# A minibinder against the transcriptional regulator MntR

The target was MntR, a transcriptional regulator from the Terrabacteria group, and the binder was a 94-residue miniprotein. All structures and changes in binding reported here were predicted, not measured.

Target sequence: MSMPSAPEDNLPSRERFGGDTRVTHAMEDYLKAAYALEQEGGPVTTLRLAEALGLSGPSVTNMIKRLDDLKLVVHNPYHGISLTASGRGVALEVIRHHRLLELYLARALGFEWDEVHQEAERLEHHVSEELERRMERALDYPEFDPHGDPIPTRAGTIPSVEDVALPDLEIGVTATISRVSDRDAEKLRYMSTHELRPGTSLTVRERLPYDGPIRIRINDDEQLVPLAIACLVRVQEEEASKVS

Starting binder: MSEEELEERERHRRAMEELNERSEELVELARRTTDLSEVAEEIQRIARFAKENKLKSSWIANLPYKLEDGKTYNLQATIHRDGTFKIKLTEESQ

Co-folded model of the target and the binder:
């Protein structure tokens, strides 16, 4: 359903940027997916984008051409698709709405870890600047969402934390989980029920050979984490206080 | 909630509101000027703010930025908690 246009001459310039009618909700989904794939590394190909969005190759190719025409992406024959600074800005605005919504849905409305992503997906395109500001204030200006992902500021600046994937942590090292991937609800539920959540401290005990599981200790309990799950967990090495 | 916890929440709120405002001013400045030194001075002020207010994270901004040559670059500013910063300019592909 489309809404009638309203005069926006008195609105802050930030709201005008978010109200660009040439950028559709579908385009926002594409830009958000492209951003996520850039953060995962490797070329952002039409195939990867189609898989992430659940769409056909021809549909993705057609949309990429439109995004290129709008200067939101660049299609490079050797490197796939990359976001322009403008395209990244659009993606980050939608990501900001998504991550604030996830945190609000979880904290204020009691949504479960595996429920928040889908609900935020439904709502993220419709968050007004005023709702965004009120959610952020109500949440005490969070820097990270429930899964540990950074929440961009209104200007698109991003908090960063140096972290590594759990499989890359050295044996015997104690680390705190900084973030977990939220793209697979079943794996999220596994991680939730096995204490693999942001803020949890763990120690790597053993890496089993041949891409085997990783043995970790949380408190006094040990568990084996399948490699596929461990790859979804990022950690920051703890530096024990050396206060004399 | 303890009195110390309430004070910390309020300090965090004020610091984040200020960071938001400074970030918005940086974006607007980057749109108005081709003078990189002017942009760098604002980034430096934000970095000093981050150190003085003991922000917990480093911050990364990526801004479209036009130099006097008429070309648009990606200006990446990394703002570290210790009051230092880095600026990189990379020409956008194409």
């Amino acid at each position: 359903m489309s809404m009638p246009s309203a005069p926006e001459d008195n609105l802050p310039s930030r709201e005008r940027f978010g109200g660009d009618t040439r950028v559709t909700h579908a385009m926002e989904d594409y830009l958000k997916a492209a951003y996520a794939l850039e953060q995962e590394g490797g070329p952002v190909t039409t195939l990867r984008l189609a898989e992430a969005l659940g769409l056909s190759g021809p549909s993705v190719t057609n949309m990429i051409k439109r995004l290129d025409d709008l200067k939101l992406v660049v299609h490079n024959p050797y490197h796939g698709i990359s976001l322009t600074a403008s395209g990244r800005g659009v993606a980050l605005e939608v990501i900001r709405h998504h991550r604030l919504l996830e945190l609000y849905l979880a904290r204020a409305l009691g949504f479960e870890w595996d429920e928040v992503h889908q609900e935020a997906e439904r709502l993220e395109h419709h968050v007004s600047e005023e709702l965004e500001r009120r959610m952020e204030r109500a949440l005490d200006y969070p820097e990270f969402d429930p899964h540990g992902d950074p929440i961009p500021t209104r200007a698109g600046t991003i908090p960063s934390v140096e972290d590594v994937a759990l499989p890359d942590l050295e044996i015997g090292v104690t680390a705190t989980i900084s973030r977990v991937s939220d793209r697979d609800a079943e794996k999220l539920r596994y991680m939730s029920t096995h204490e693999l959540r942001p803020g949890t401290s763990l120690t790597v005990r053993e890496r089993l050979p041949y891409d085997g599981p990783i043995r970790i200790r949380i408190n006094d309990d040990e568990q084996l984490v399948p490699l596929a799950i461990a790859c979804l967990v990022r950690v920051q090495e703890e530096e024990a206080s050396k206060v004399s | 909630m303890s009195e110390e916890e309430l004070e910390e929440r309020e300090r965090h709120r004020r610091a984040m509101e200020e960071l938001n405002e400074r970030s918005e001013e940086l974006v607007e400045l980057a749109r108005r000027t081709t003078d990189l030194s002017e942009v760098a001075e604002e980034i430096q002020r934000i970095a000093r703010f981050a150190k003085e207010n003991k922000l917990k994270s480093s911050w990364i901004a990526n801004l479209p930025y036009k130099l006097e040559d008429g070309k648009t670059y990606n200006l990446q500013a990394t703002i570290h908690r210790d009051g230092t910063f880095k600026i990189k300019l990379t020409e956008e592909s194409q």

The starting design sat mainly on a stretch of target loops. From the binder's first helix, R9 and R13 formed salt bridges with target D140, while H12, M16 and E17 gathered around target Y141. On the binder's first strand, S58 and I60 paired backbone to backbone with target S160 and I158. Between them, W59 lay against target E143, T153 and T157 through P159. Binder N62, P64 and E92 extended the interface to target R88, A85 and T84.

Each trial edited the best design so far, called the baseline.

## 1. H12->R and S57->N

The variant with H12->R and S57->N was predicted to be a weaker binder than the baseline. Like histidine, binder R12 hydrogen-bonded to the backbone of target Y141, and it added bonds to target D140 and E143. In the loop, binder N57 kept the hydrogen bond to target E143 but leaned on F144 instead of P159. The extra polar contacts brought no benefit, and neither edit could be blamed alone.

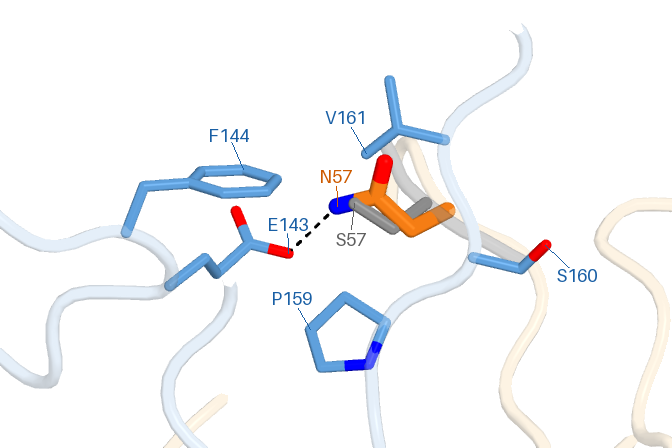
S57->N near target E143, F144 and P159, with the old side chain in gray, the new one in orange and target residues in blue. The close-ups each come from a single predicted structure, whose polar contacts are dashed; the text goes by what most predictions agree on, which may be fewer bonds.

## 2. E92->D

With E92->D, predicted binding was preserved. Binder E92 had rested against target T84 and hydrogen-bonded to the backbone of A85. The shorter aspartate only grazed them, suggesting that these contacts contributed little. The edit was not kept.

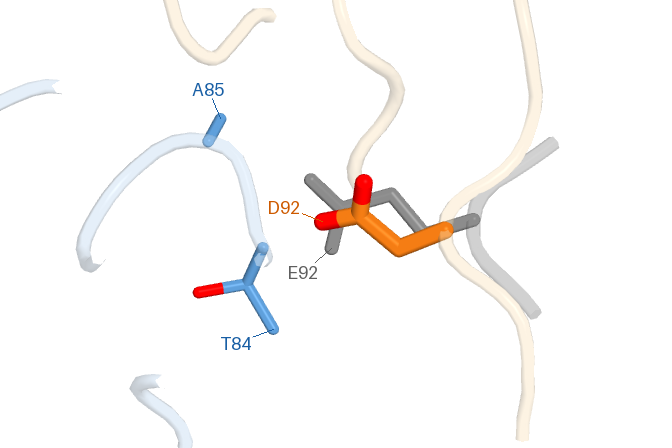
E92->D beside target T84 and A85.

## 3. M16->Y

Given M16->Y, the variant was expected to surpass the baseline. On the binder's first helix, methionine had lain against target Y141 and E143. Tyrosine kept the Y141 contact, reached target T153 and E136, and hydrogen-bonded to E136. A broad ring tipped with a hydroxyl probably suited this mix of aromatic and acidic surface. The variant became the baseline.

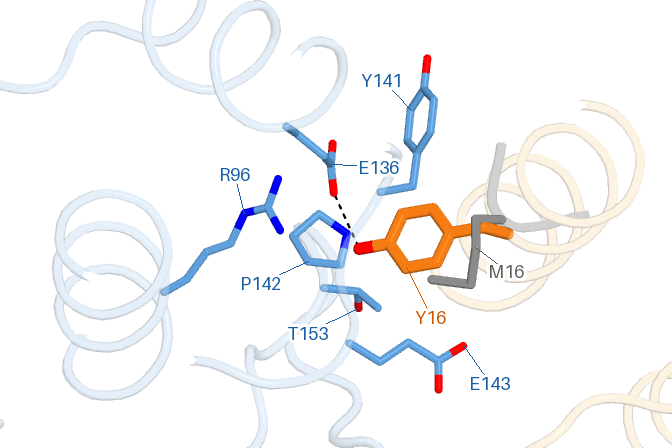
M16->Y among target E136, Y141, E143 and T153.

## 4. R31->E

Predicted binding after R31->E remained comparable. Neither side chain at this position on the binder's first helix held a lasting contact with the target, which probably made the charge reversal tolerable. The baseline stood.

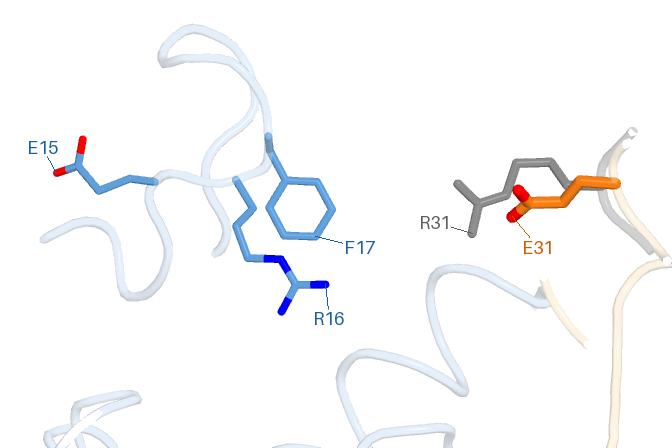
R31->E with target E15, R16 and F17.

## 5. E17->Q

The E17->Q variant was predicted to be a much weaker binder than the baseline. Binder E17 had only brushed target Y141, and glutamine lay more firmly against it. Along the helix, however, the salt bridge to target D140 passed from binder R9 to R13, and binder H12 lost its bond to the target Y141 backbone. Removing the charge may have altered how the helix sat.

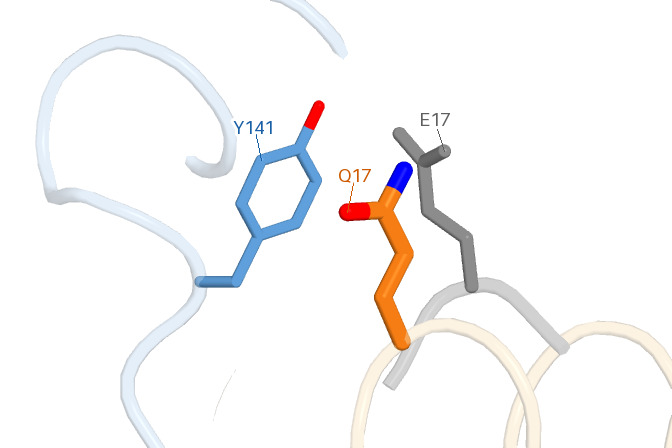
E17->Q beside target Y141.

## 6. R13->Q and E92->D

With R13->Q and E92->D together, predicted binding was sharply diminished. Binder Q13 stayed against target Y141 and gained a hydrogen bond to D140, while binder D92 lost the bond to the target A85 backbone. Since E92->D alone had been neutral on an earlier baseline, R13->Q was the likelier cause, perhaps because it removed a positive charge near target D140.

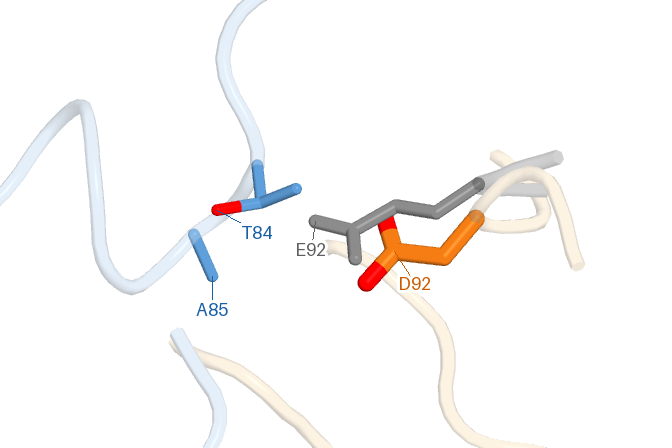
E92->D with target T84 and A85.

## 7. N62->Q

Given N62->Q, the variant was expected to equal the baseline. Both amides lay against target R88 from the binder's first strand, so the extra methylene apparently offered nothing new. Asparagine stayed.

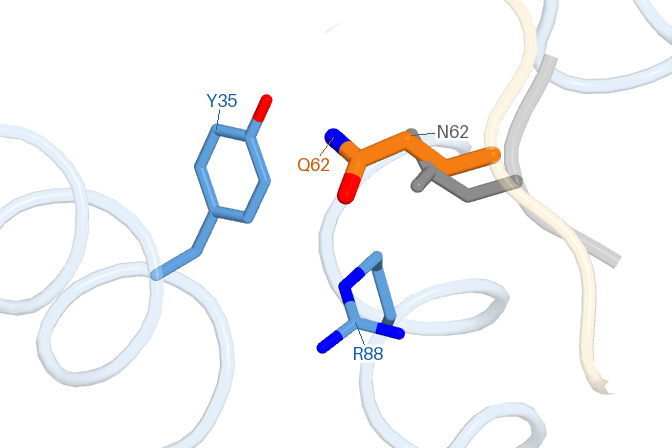
N62->Q near target Y35 and R88.

## 8. Q94->R

Predicted binding after Q94->R was essentially unchanged. The binder's last residue traded contact with target V74 for a salt bridge to target D68 and a backbone hydrogen bond to N76. Such bonds may count for little at a chain end, which is often mobile. The edit was not kept.

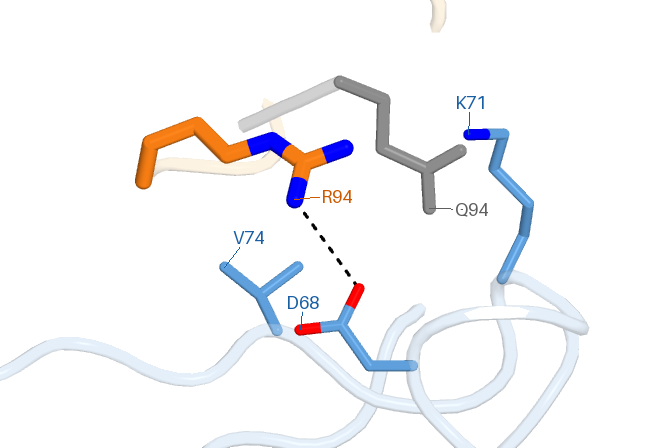
Q94->R near target D68, K71 and V74, with the old binder laid onto the new pose.

## 9. H12->L and S93->L

The variant with H12->L and S93->L was predicted to bind far more weakly than the baseline. Leucine at binder position 12 could not replace histidine's hydrogen bond to the target Y141 backbone and held no lasting contact. Binder Y16 also shifted from target E136 and T153 toward E143. In the binder's tail, L93 merely skimmed target V74 and N76. The lost contacts pointed to H12->L, though it was not tested alone.

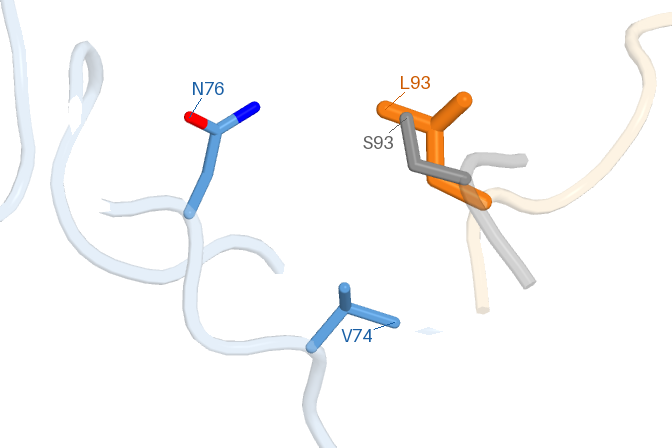
S93->L near target V74 and N76.

## 10. L63->N

With L63->N, predicted binding was greatly diminished. Neither residue made a stable target contact, so the interface did not explain the loss. Leucine may have supported the binder's first strand through nonpolar packing that asparagine could not supply.

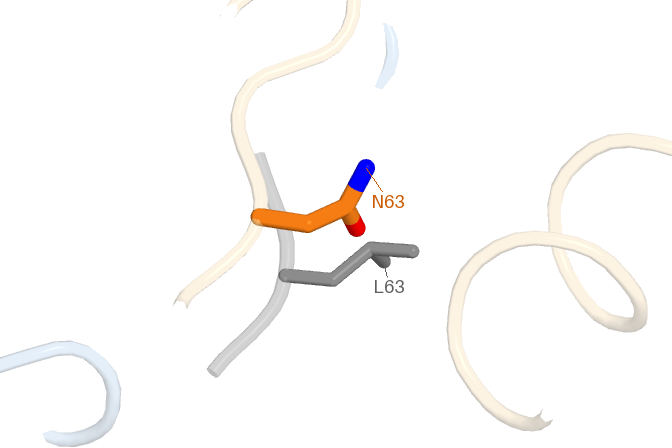
L63->N, with no target residue close enough to be drawn.

## 11. S58->N

Given S58->N, the variant was expected to outdo the baseline. Binder position 58 made the same backbone hydrogen bond with target S160 before and after, so the contacts left the gain unexplained. The variant became the baseline.

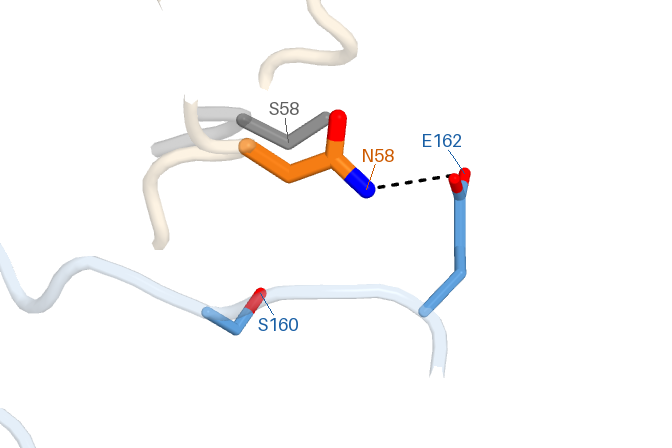
S58->N beside target S160 and E162.

## 12. K54->R

Predicted binding after K54->R remained comparable. The edit preserved a positive charge in a binder loop, where neither side chain engaged the target consistently. The baseline stood.

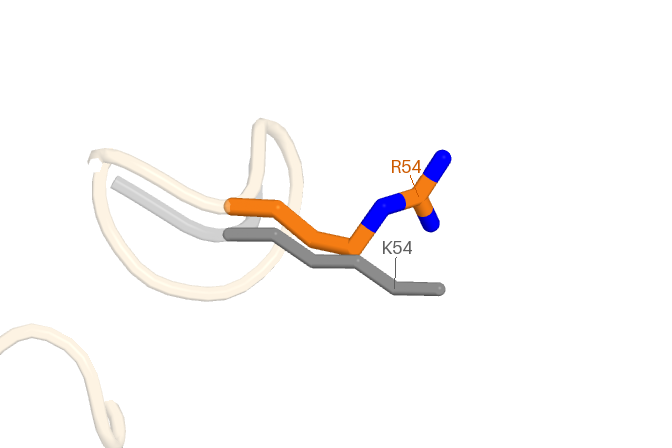
K54->R, with no target residue near enough to appear.

## 13. E17->K and L63->Y

The variant with E17->K and L63->Y was predicted to be a far weaker binder than the baseline. In this baseline, binder E17 hydrogen-bonded to target Y141, whereas lysine only lay against it. Binder H12 and Y16 also lost their bonds to target Y141 and E136, respectively. Binder Y63, like the leucine, had only glancing target contact. Both positions had been sensitive before, so either edit could have been responsible.

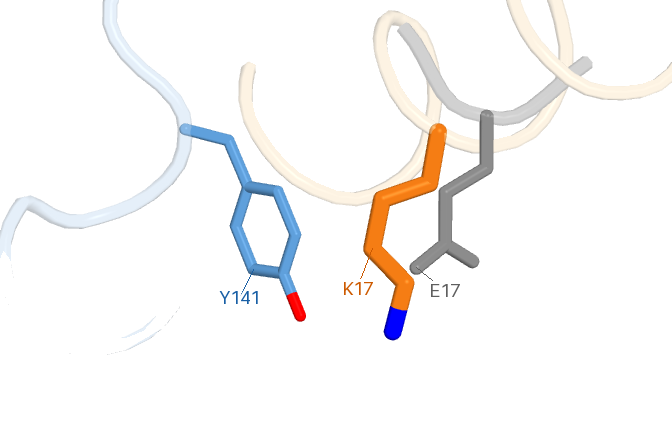
E17->K beside target Y141.

## 14. P64->A and N74->L

With P64->A and N74->L, predicted binding was enhanced. Yet binder A64 touched target A85 more lightly than proline had, and L74, on the binder's second strand, gave up asparagine's hydrogen bond to target R88. The contacts did not account for the gain. Replacing proline or adding leucine may have favored the binder's strands, but neither edit was isolated. Both entered the baseline.

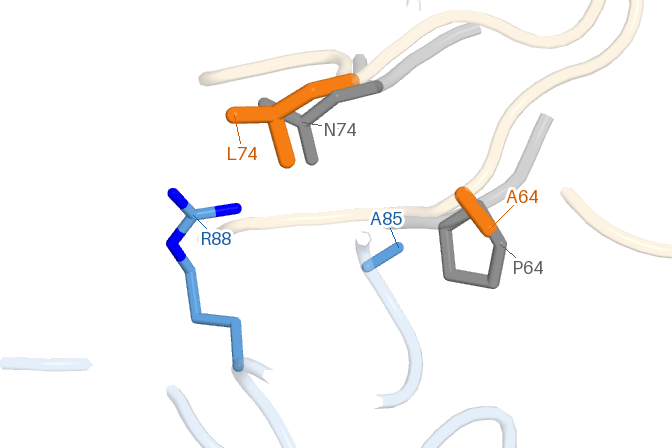
P64->A and N74->L near target A85 and R88.

## 15. E24->R and R31->L

Given E24->R and R31->L, the variant was expected to match the baseline. On the binder's first helix, position 24 only grazed target A155 with either charge, and position 31 still had no lasting contact. Binder E17 came near the like-charged target E136 without an evident net cost. Neither edit was kept.

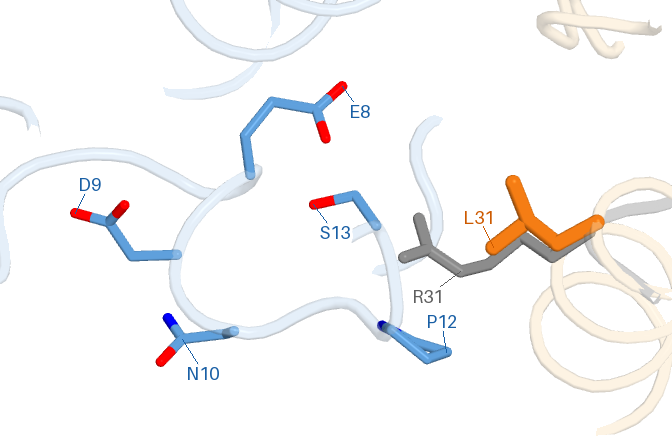
R31->L with target E8, D9, N10, P12 and S13.

## 16. N20->H and I60->W

Predicted binding after N20->H and I60->W deteriorated. Binder N20 had hydrogen-bonded to the target A155 backbone, while histidine rested against target T153 and R154 instead. Binder W60 kept the backbone pairing with target I158 and added side-chain contact, but binder Y16 lost touch with target T153. The added bulk may have shifted the fit, though the two edits could not be separated.

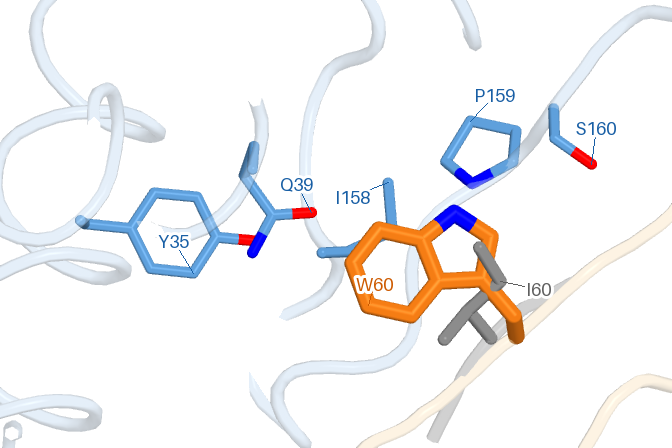
I60->W among target Y35, Q39, I158, P159 and S160.

## 17. Q94->N

The Q94->N variant was predicted to be no different from the baseline. At the binder's end, glutamine had skimmed target V74, and asparagine was similarly loose against V74 and N76. The edit was not kept.

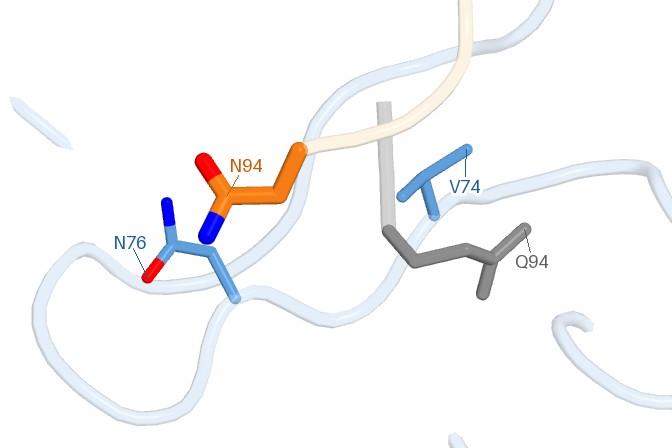
Q94->N near target V74 and N76.

## The resulting design

The best design came from trial 14 and carried M16->Y, S58->N, P64->A and N74->L. It was predicted to bind far better than the start, with a confidently modelled interface.

Final binder: MSEEELEERERHRRAYEELNERSEELVELARRTTDLSEVAEEIQRIARFAKENKLKSNWIANLAYKLEDGKTYLLQATIHRDGTFKIKLTEESQ

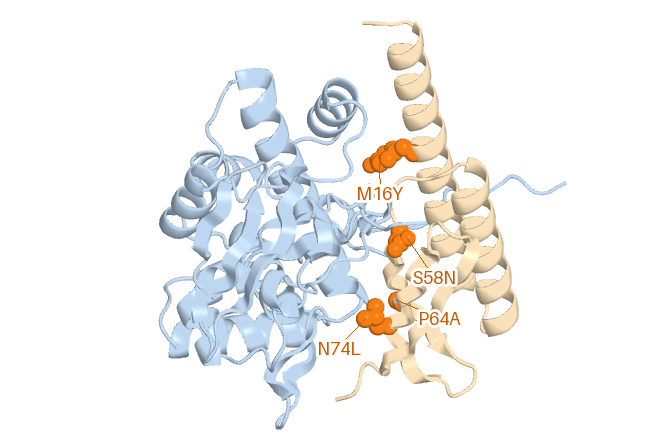
The whole final complex, with the target in pale blue, the binder in pale orange and side chains that differ from the start as orange spheres.

## What the target wants from a binder

The predictions favored a helix set against the target's acidic and aromatic patch from E136 to E143. On the binder, this meant tyrosine at 16 reaching target E136, Y141 and T153, histidine at 12 bonding to the target Y141 backbone, arginines at 9 and 13 near target D140, and glutamate at 17. Binder N20 added a bond to the target A155 backbone.

They also favored a strand paired with target I158 and S160 through binder I60 and N58, with W59 between them supplying a broad aromatic contact, although that residue was never varied. Leucine at binder position 63 was preferred despite little target contact, and A64 and L74 were favored as a pair.

The modelled results argued against removing the charge at binder position 17 or placing asparagine at 63. With less certainty, since these came from paired edits, they discouraged replacing binder H12 or R13 and enlarging N20 and I60 together. The edits tried at binder positions 24, 31, 54, 62, 92 and 94 appeared to matter little, and extra contacts were no reliable sign of stronger predicted binding.